The target was a DUF2577 domain-containing protein from Agathobaculum.

Target sequence: MPDLVEMIKQIAADVYDAKAPMEICYGTVQSLSPFKIRLDQKKTFGKEYFIVRYGTTTQSFEVGDELILIRMQGGQQWLILDRKGAL

Starting minibinder sequence: SEEIFKRLEKVVKILKKLIKKAKEAKTFEELREALKGVKEAKAELASVVMSLAKSPEPISKEEIKALEEISKLFSEFGEVAKEVLEKLKSQ

Predicted starting complex, target first:
Amino acid sequence: MPDLVEMIKQIAADVYDAKAPMEICYGTVQSLSPFKIRLDQKKTFGKEYFIVRYGTTTQSFEVGDELILIRMQGGQQWLILDRKGAL
Amino acid sequence: SEEIFKRLEKVVKILKKLIKKAKEAKTFEELREALKGVKEAKAELASVVMSLAKSPEPISKEEIKALEEISKLFSEFGEVAKEVLEKLKSQ
Repeated sequence: MPDLVEMIKQIAADVYDAKAPMEICYGTVQSLSPFKIRLDQKKTFGKEYFIVRYGTTTQSFEVGDELILIRMQGGQQWLILDRKGAL
Repeated sequence: SEEIFKRLEKVVKILKKLIKKAKEAKTFEELREALKGVKEAKAELASVVMSLAKSPEPISKEEIKALEEISKLFSEFGEVAKEVLEKLKSQ
């Protein structure tokens, strides 16, 4: 039989972890060679931080493109969903 | 895709039910059951996101809206669950 105190501690940890597991955010293609995306006024990230969709490459984008991104829980990693203007 | 959108809508509906379930929880066990449901919703969302990553189809405006709604619903669930946990602890 699990200890009540331990169950409450586990529930509290689960509540803390129940917050959004991902967030929609936006970035702008800053350059293609090297591939860099600006996520806010001062933060720019290189290609190693991004996952592209199947069948796409950095050649799919143009400097200035506004991108729809999913920020993944657990670190600085983003999935590029699409160009916002392509909708 | 239409299949991906339907999966996202299902996650939206499940999260709305889980928020209600958390709000109505009267015991730690009932709150734990709502939290278990949220863990399952997270797993389904991760699977859908992987399907989006593998799909060559452009993401639709409806899919974007559903993803934004899902993020808001997870945040709402977290706040509700925190409030209910504190209420239960005070009893």

All structures and outcomes described here were computed, and none was confirmed by experiment.

In the first trial, the S55W, L67S and E68Q substitutions reduced predicted affinity relative to the starting design, which remained the current lead. The binder's Leu67 had rested against target Met22, Ile24 and Ile70, while Glu68 and the Ser55 backbone had hydrogen-bonded to target Tyr26 and Arg53, respectively. The variant could not be placed reliably. Serine may have been too small and polar for leucine's hydrophobic patch, although the changes were not separated.

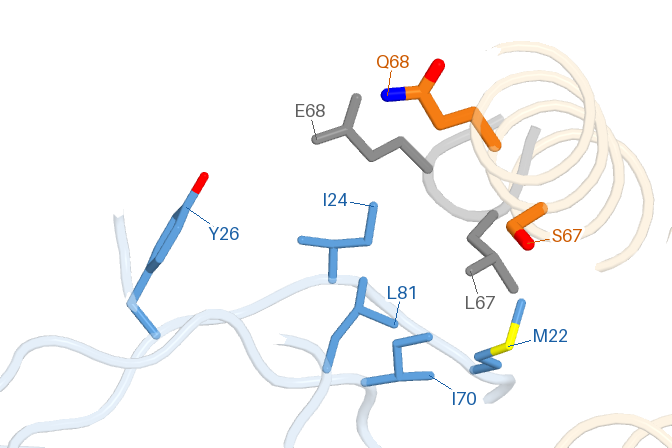
L67S and E68Q near target Met22, Ile24, Tyr26 and Ile70, with old side chains in gray, new ones in orange and target residues in blue. Only one of the repeated predictions is pictured each time, with dashes for its possible hydrogen bonds; some don't hold up in repeat predictions, and the text doesn't count them.

The modelled interaction of the I59V and S75R variant kept roughly the strength of the current lead, and neither change was retained. In the binder's loop, valine preserved the contact with target Leu81 and added a backbone hydrogen bond to target Asp82. On helix 3, Arg75 formed a salt bridge with target Glu23. The added contacts brought no evident net benefit.

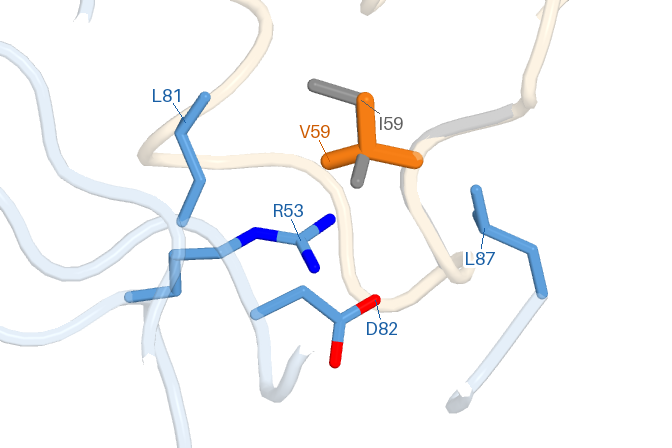
I59V near target Arg53, Leu81 and Asp82.

A variant with L35V and E68Q was predicted to bind about as tightly as the current lead and was set aside. On binder helix 2, the shorter valine still touched target Asp14 but no longer reached Ile11 or Val15. Gln68 stayed against target Ile24 without the hydrogen bond to Tyr26. These losses appeared tolerable.

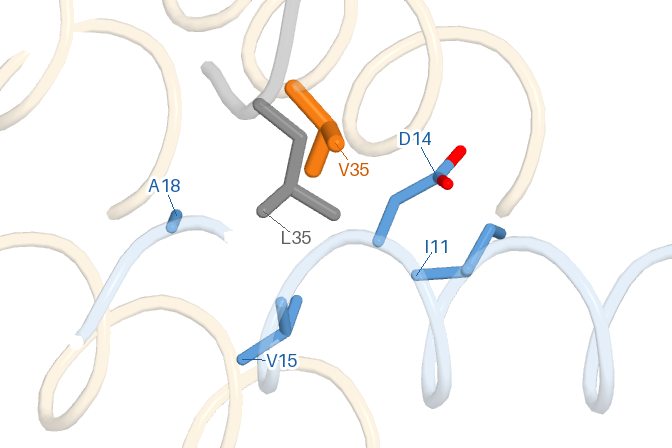
L35V beside target Ile11, Asp14 and Val15.

The K42M and K89S substitutions reduced predicted affinity and left the binding mode uncertain. The binder's Lys42 had lain against target Ala18 and Pro21 and hydrogen-bonded to the backbone of Asp17, whereas binder Lys89 had no stable partner. Methionine lacks lysine's donor group, which may have contributed.

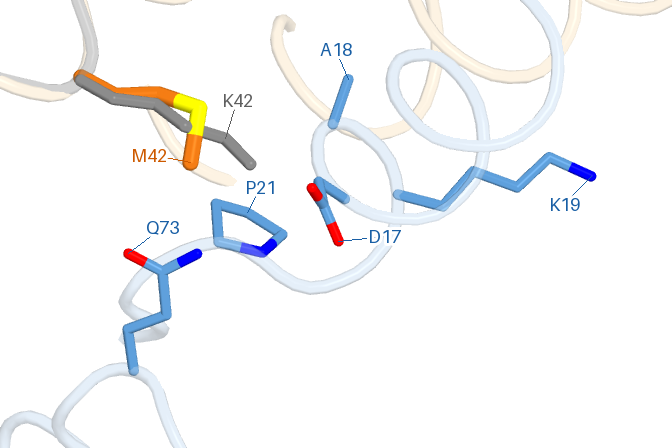
K42M near target Asp17, Ala18 and Pro21.

With E68F, G78D and K89R, the computed interaction lost strength against the current lead, and no dependable arrangement emerged. Phenylalanine could not reproduce the hydrogen bond from binder Glu68 to target Tyr26. Aspartate also introduced bulk and charge where binder Gly78 had grazed the target's hydrophobic Val15. Either could have been costly.

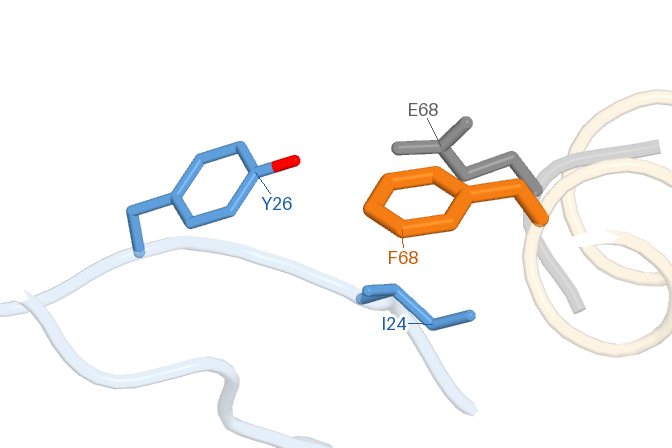
E68F beside target Ile24 and Tyr26.

In the sixth trial, the F74I, F77V and L85N variant was predicted to bind far more weakly than the current lead. Along binder helix 3, Phe74 had covered target Ala20 and Pro21, Phe77 had met target Ala18, and Leu85 had met target Ile11 and Ala12. The new geometry was uncertain, but shrinking both aromatics while making the leucine polar probably removed too much hydrophobic surface.

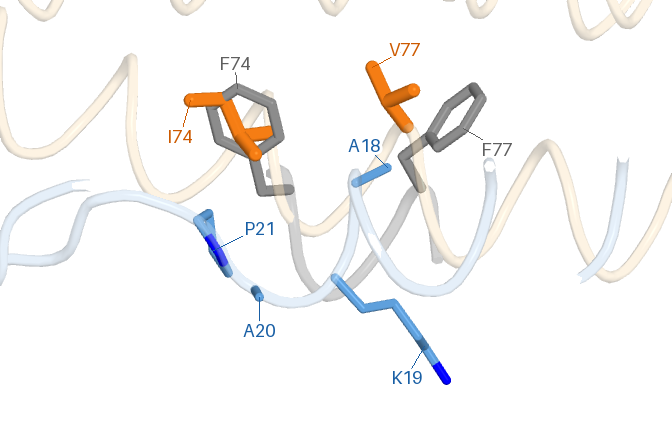
F74I and F77V near target Ala18, Ala20 and Pro21.

The V49R and S75N substitutions lowered expected affinity, with no reliable placement of the binder. Its Val49 had sat against target Ile70, while its Ser75 had only brushed the target. A long, charged arginine was plausibly a poor match for valine's nonpolar surroundings.

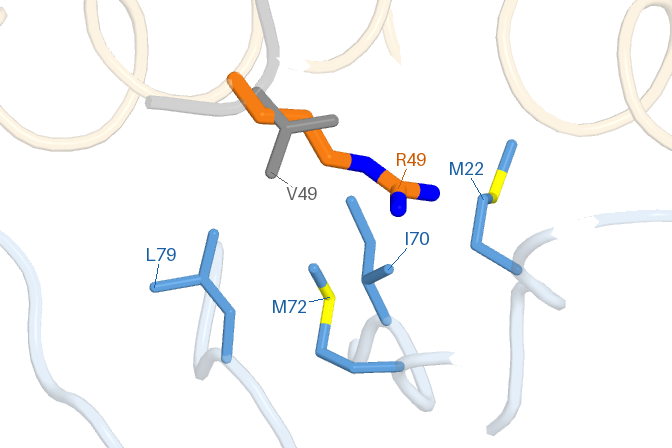
V49R laid onto the earlier design's pose, near target Met22, Ile70, Met72 and Leu79.

The modelled interaction of the F28A, R32L and K82A variant lost strength against the current lead, and its geometry was unresolved. The binder's Phe28 had covered target Ile8 and Ile11, and its Arg32 had lain along target Met7 and Ile11. Binder Lys82 had been marginal. Reduced coverage of this hydrophobic face of the target helix was a possible cause.

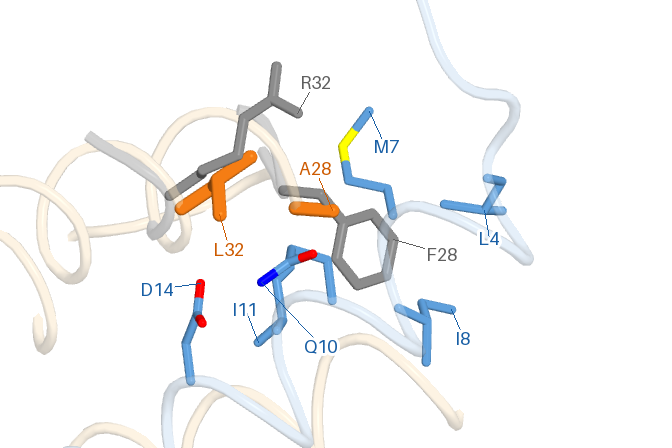
F28A and R32L near target Met7, Ile8 and Ile11.

The E29S, L35N and S71M variant was expected to bind more weakly than the current lead and yielded no trustworthy complex. Of the binder residues replaced, only Leu35 had made substantial contact, with target Ile11, Asp14 and Val15. Since valine had been tolerated there, asparagine's polarity may have mattered more than its size, though the accompanying changes could also have contributed.

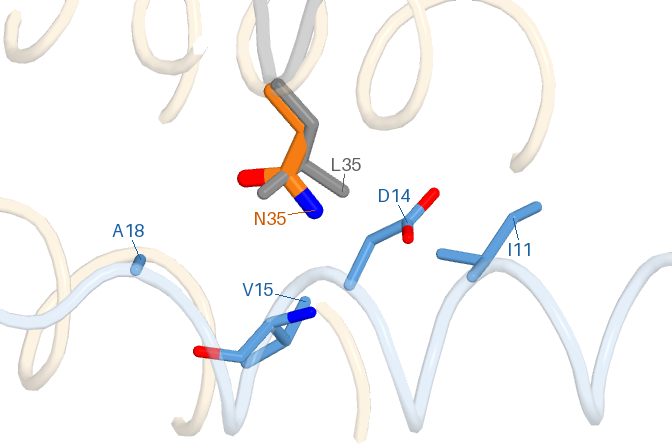
L35N beside target Ile11, Asp14 and Val15.

In the tenth trial, the A53Q substitution enhanced predicted affinity, and the variant became the current lead. Near the end of binder helix 2, alanine had touched target Leu79 and shared a main-chain hydrogen bond with target Tyr54. Glutamine kept both and also reached target Ile51. Made alone, this change earned the credit, probably because the longer side chain covered more of the target.

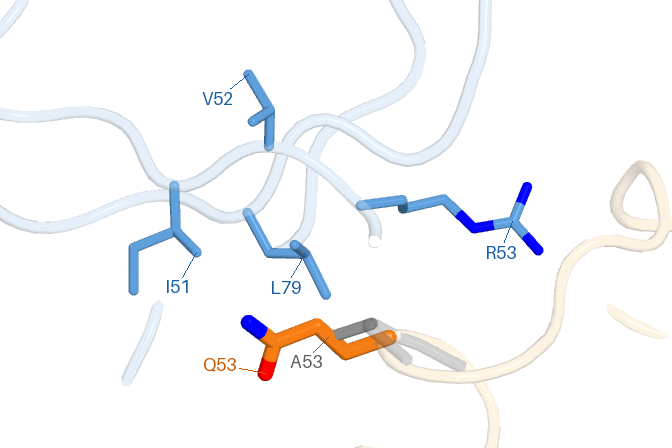
A53Q near target Ile51, Arg53 and Leu79.

With V38Y, F74N and S75R, the computed interaction gained strength over the current lead, and all three changes were carried forward. Binder Tyr38 kept valine's contact with target Ala18. Asn74 gave up target Ala20 but stayed against Pro21 and hydrogen-bonded to the Met22 backbone, while binder Arg75 formed a salt bridge with target Glu23. The binder's Ser71 gained a hydrogen bond to the backbone of target Ile24, although its Lys42 lost the one to target Asp17. Polar pairing along this stretch may have helped, but the same salt bridge had appeared earlier without a net gain.

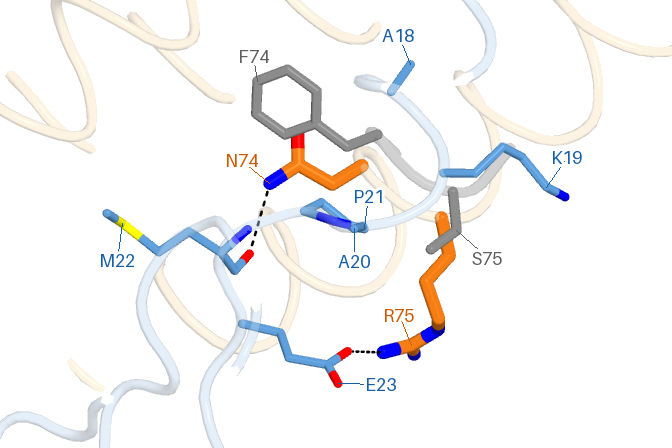
F74N and S75R near target Pro21, Met22 and Glu23.

The F28L, P58G and I64S variant was predicted to bind far more weakly than the current lead. Binder Leu28 retained target Ile8 and Ile11 but fell short of Leu4. Where binder Ile64 had nestled against target Ile68 and Leu87, serine made only glancing contact. Lost hydrophobic packing was a likely cause, and glycine may also have loosened the binder's loop.

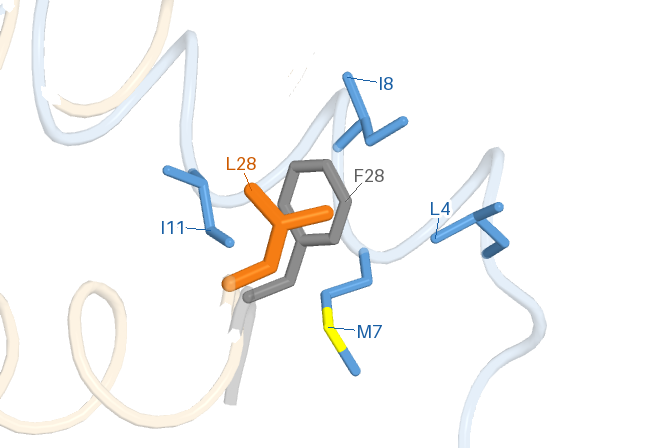
F28L near target Leu4, Ile8 and Ile11.

The R32I and Q53L substitutions reduced predicted affinity. Binder Ile32 preserved the contacts with target Met7 and Ile11. Binder Leu53 touched target Leu79 and Leu81 but lost Ile51, and its backbone hydrogen bond moved from target Tyr54 to Arg53. This rearrangement suggested, without proving, that position 53 needed more than hydrophobic bulk.

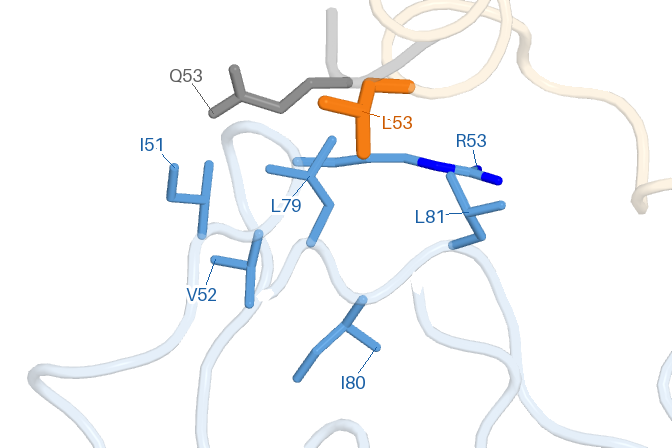
Q53L near target Ile51, Arg53, Leu79 and Leu81.

The modelled interaction of the I64V and L67E variant lost a great deal of strength against the current lead, and the binder found no well-defined position. Its Ile64 had met target Ile68 and Leu87, and its Leu67 had covered target Ile24 and Ile70. Burying a carboxylate against these nonpolar strand residues was probably unfavorable, and the shorter valine may have added to the loss.

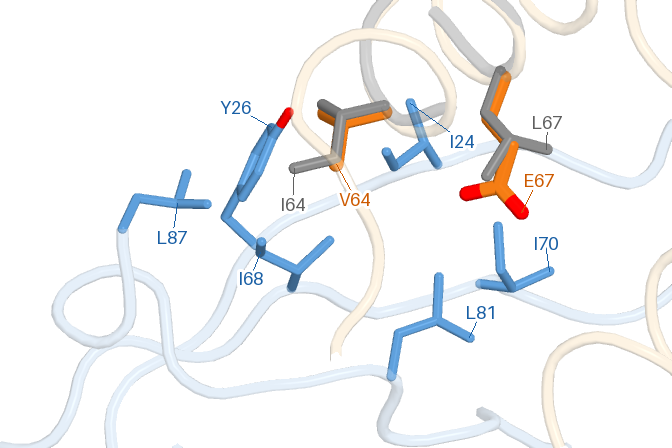
I64V and L67E laid onto the earlier design's pose, near target Ile24, Ile68, Ile70 and Leu87.

In the fifteenth trial, the Y38P, V49L and R75L variant was expected to bind much more weakly than the current lead. Proline lost the contact with target Ala18, and binder Leu49 kept target Ile70 but lost Met22 and Met72. The salt bridges from binder Arg75 to target Glu23 and from binder Lys39 to target Asp14 disappeared. Proline, lacking a backbone amide hydrogen, may also have distorted helix 2.

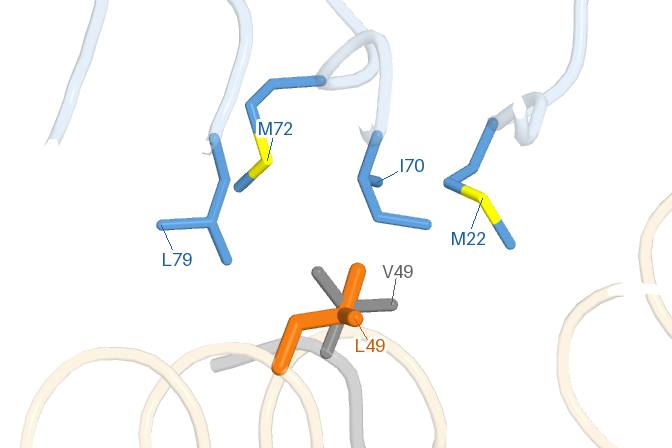
V49L near target Met22, Ile70 and Met72.

The F77Y substitution was roughly neutral with respect to predicted affinity and was not kept. Tyrosine lost phenylalanine's steady contact with target Ala18, and binder Lys82 came close to the like-charged target Lys19. The contacts did not explain why this cost so little.

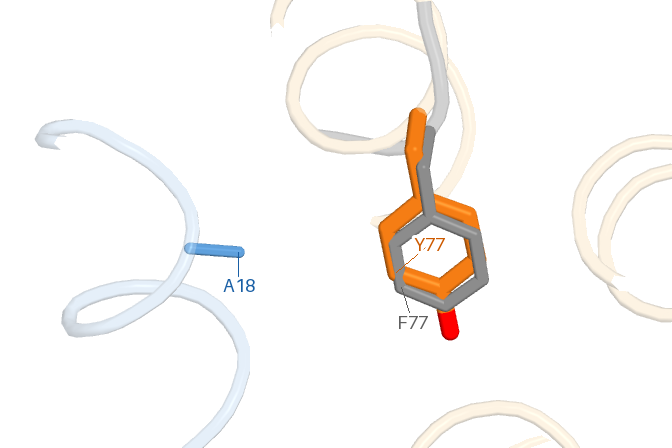
F77Y beside target Ala18.

With A46L and E68Q, the computed interaction gained greatly in strength over the current lead, and both changes were kept. Binder Leu46 settled against target Met22, which alanine had scarcely reached. Gln68 retained the contact with target Ile24 and, this time, the hydrogen bond to Tyr26. Elsewhere, binder Met50 met target Leu79, and binder Gln53 hydrogen-bonded to the backbones of target Ile51 and Ile80. Filling the space beside Met22 was a plausible explanation, although neither change was tested alone.

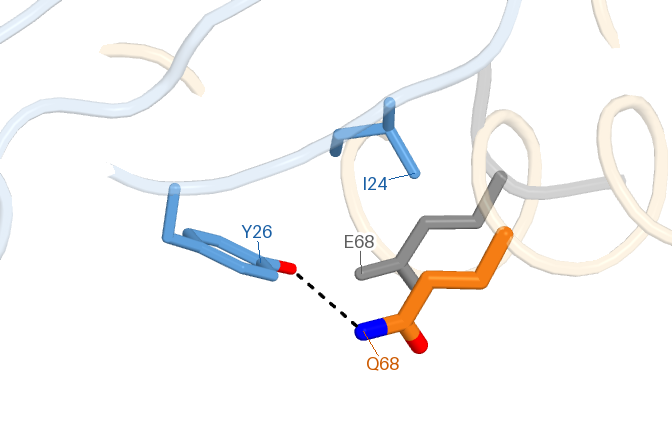
E68Q beside target Ile24 and Tyr26.

This variant was the best design overall. It carried V38Y, A46L, A53Q, E68Q, F74N and S75R, and was predicted to bind far more tightly than the starting design, with a confidently modelled interface.

Final sequence: SEEIFKRLEKVVKILKKLIKKAKEAKTFEELREALKGYKEAKAELLSVVMSLQKSPEPISKEEIKALQEISKLNREFGEVAKEVLEKLKSQ

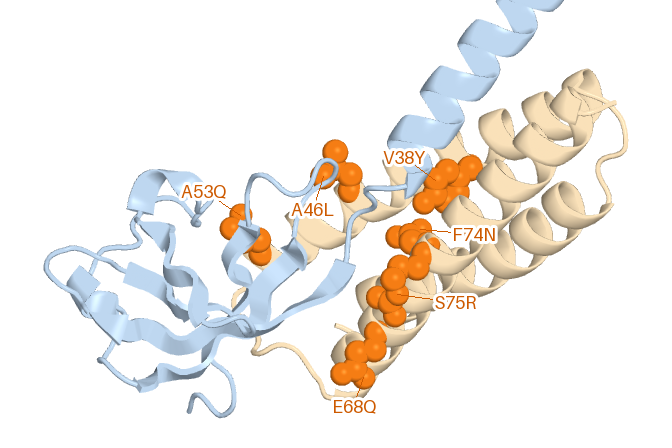
The whole final complex, with the target in pale blue, the binder in pale orange and the side chains that differ from the start as orange spheres.

The predictions favored a binder that covered two hydrophobic surfaces. Against the target helix bearing Ile8, Ile11 and Val15, they favored nonpolar side chains such as the binder's Phe28, Leu31, Leu35 and Leu85. Against target Met22 and the strand residues Ile24, Ile68 and Ile70, they favored aliphatic ones: binder Leu45, Leu46, Val49, Ile64 and Leu67.

Polar groups were favored where they found a partner. Glutamine at binder position 53, reaching target Ile51, had the most direct support. The best design also directed Ser71 and Asn74 to the target backbone and Gln68 to target Tyr26, and paired Lys39 and Arg75 with target Asp14 and Glu23. On the evidence of combined changes, the predictions argued against charge at binder positions 49 and 67, small polar residues at 35, 64, 67 and 85, a smaller side chain at 28, and proline within helix 2.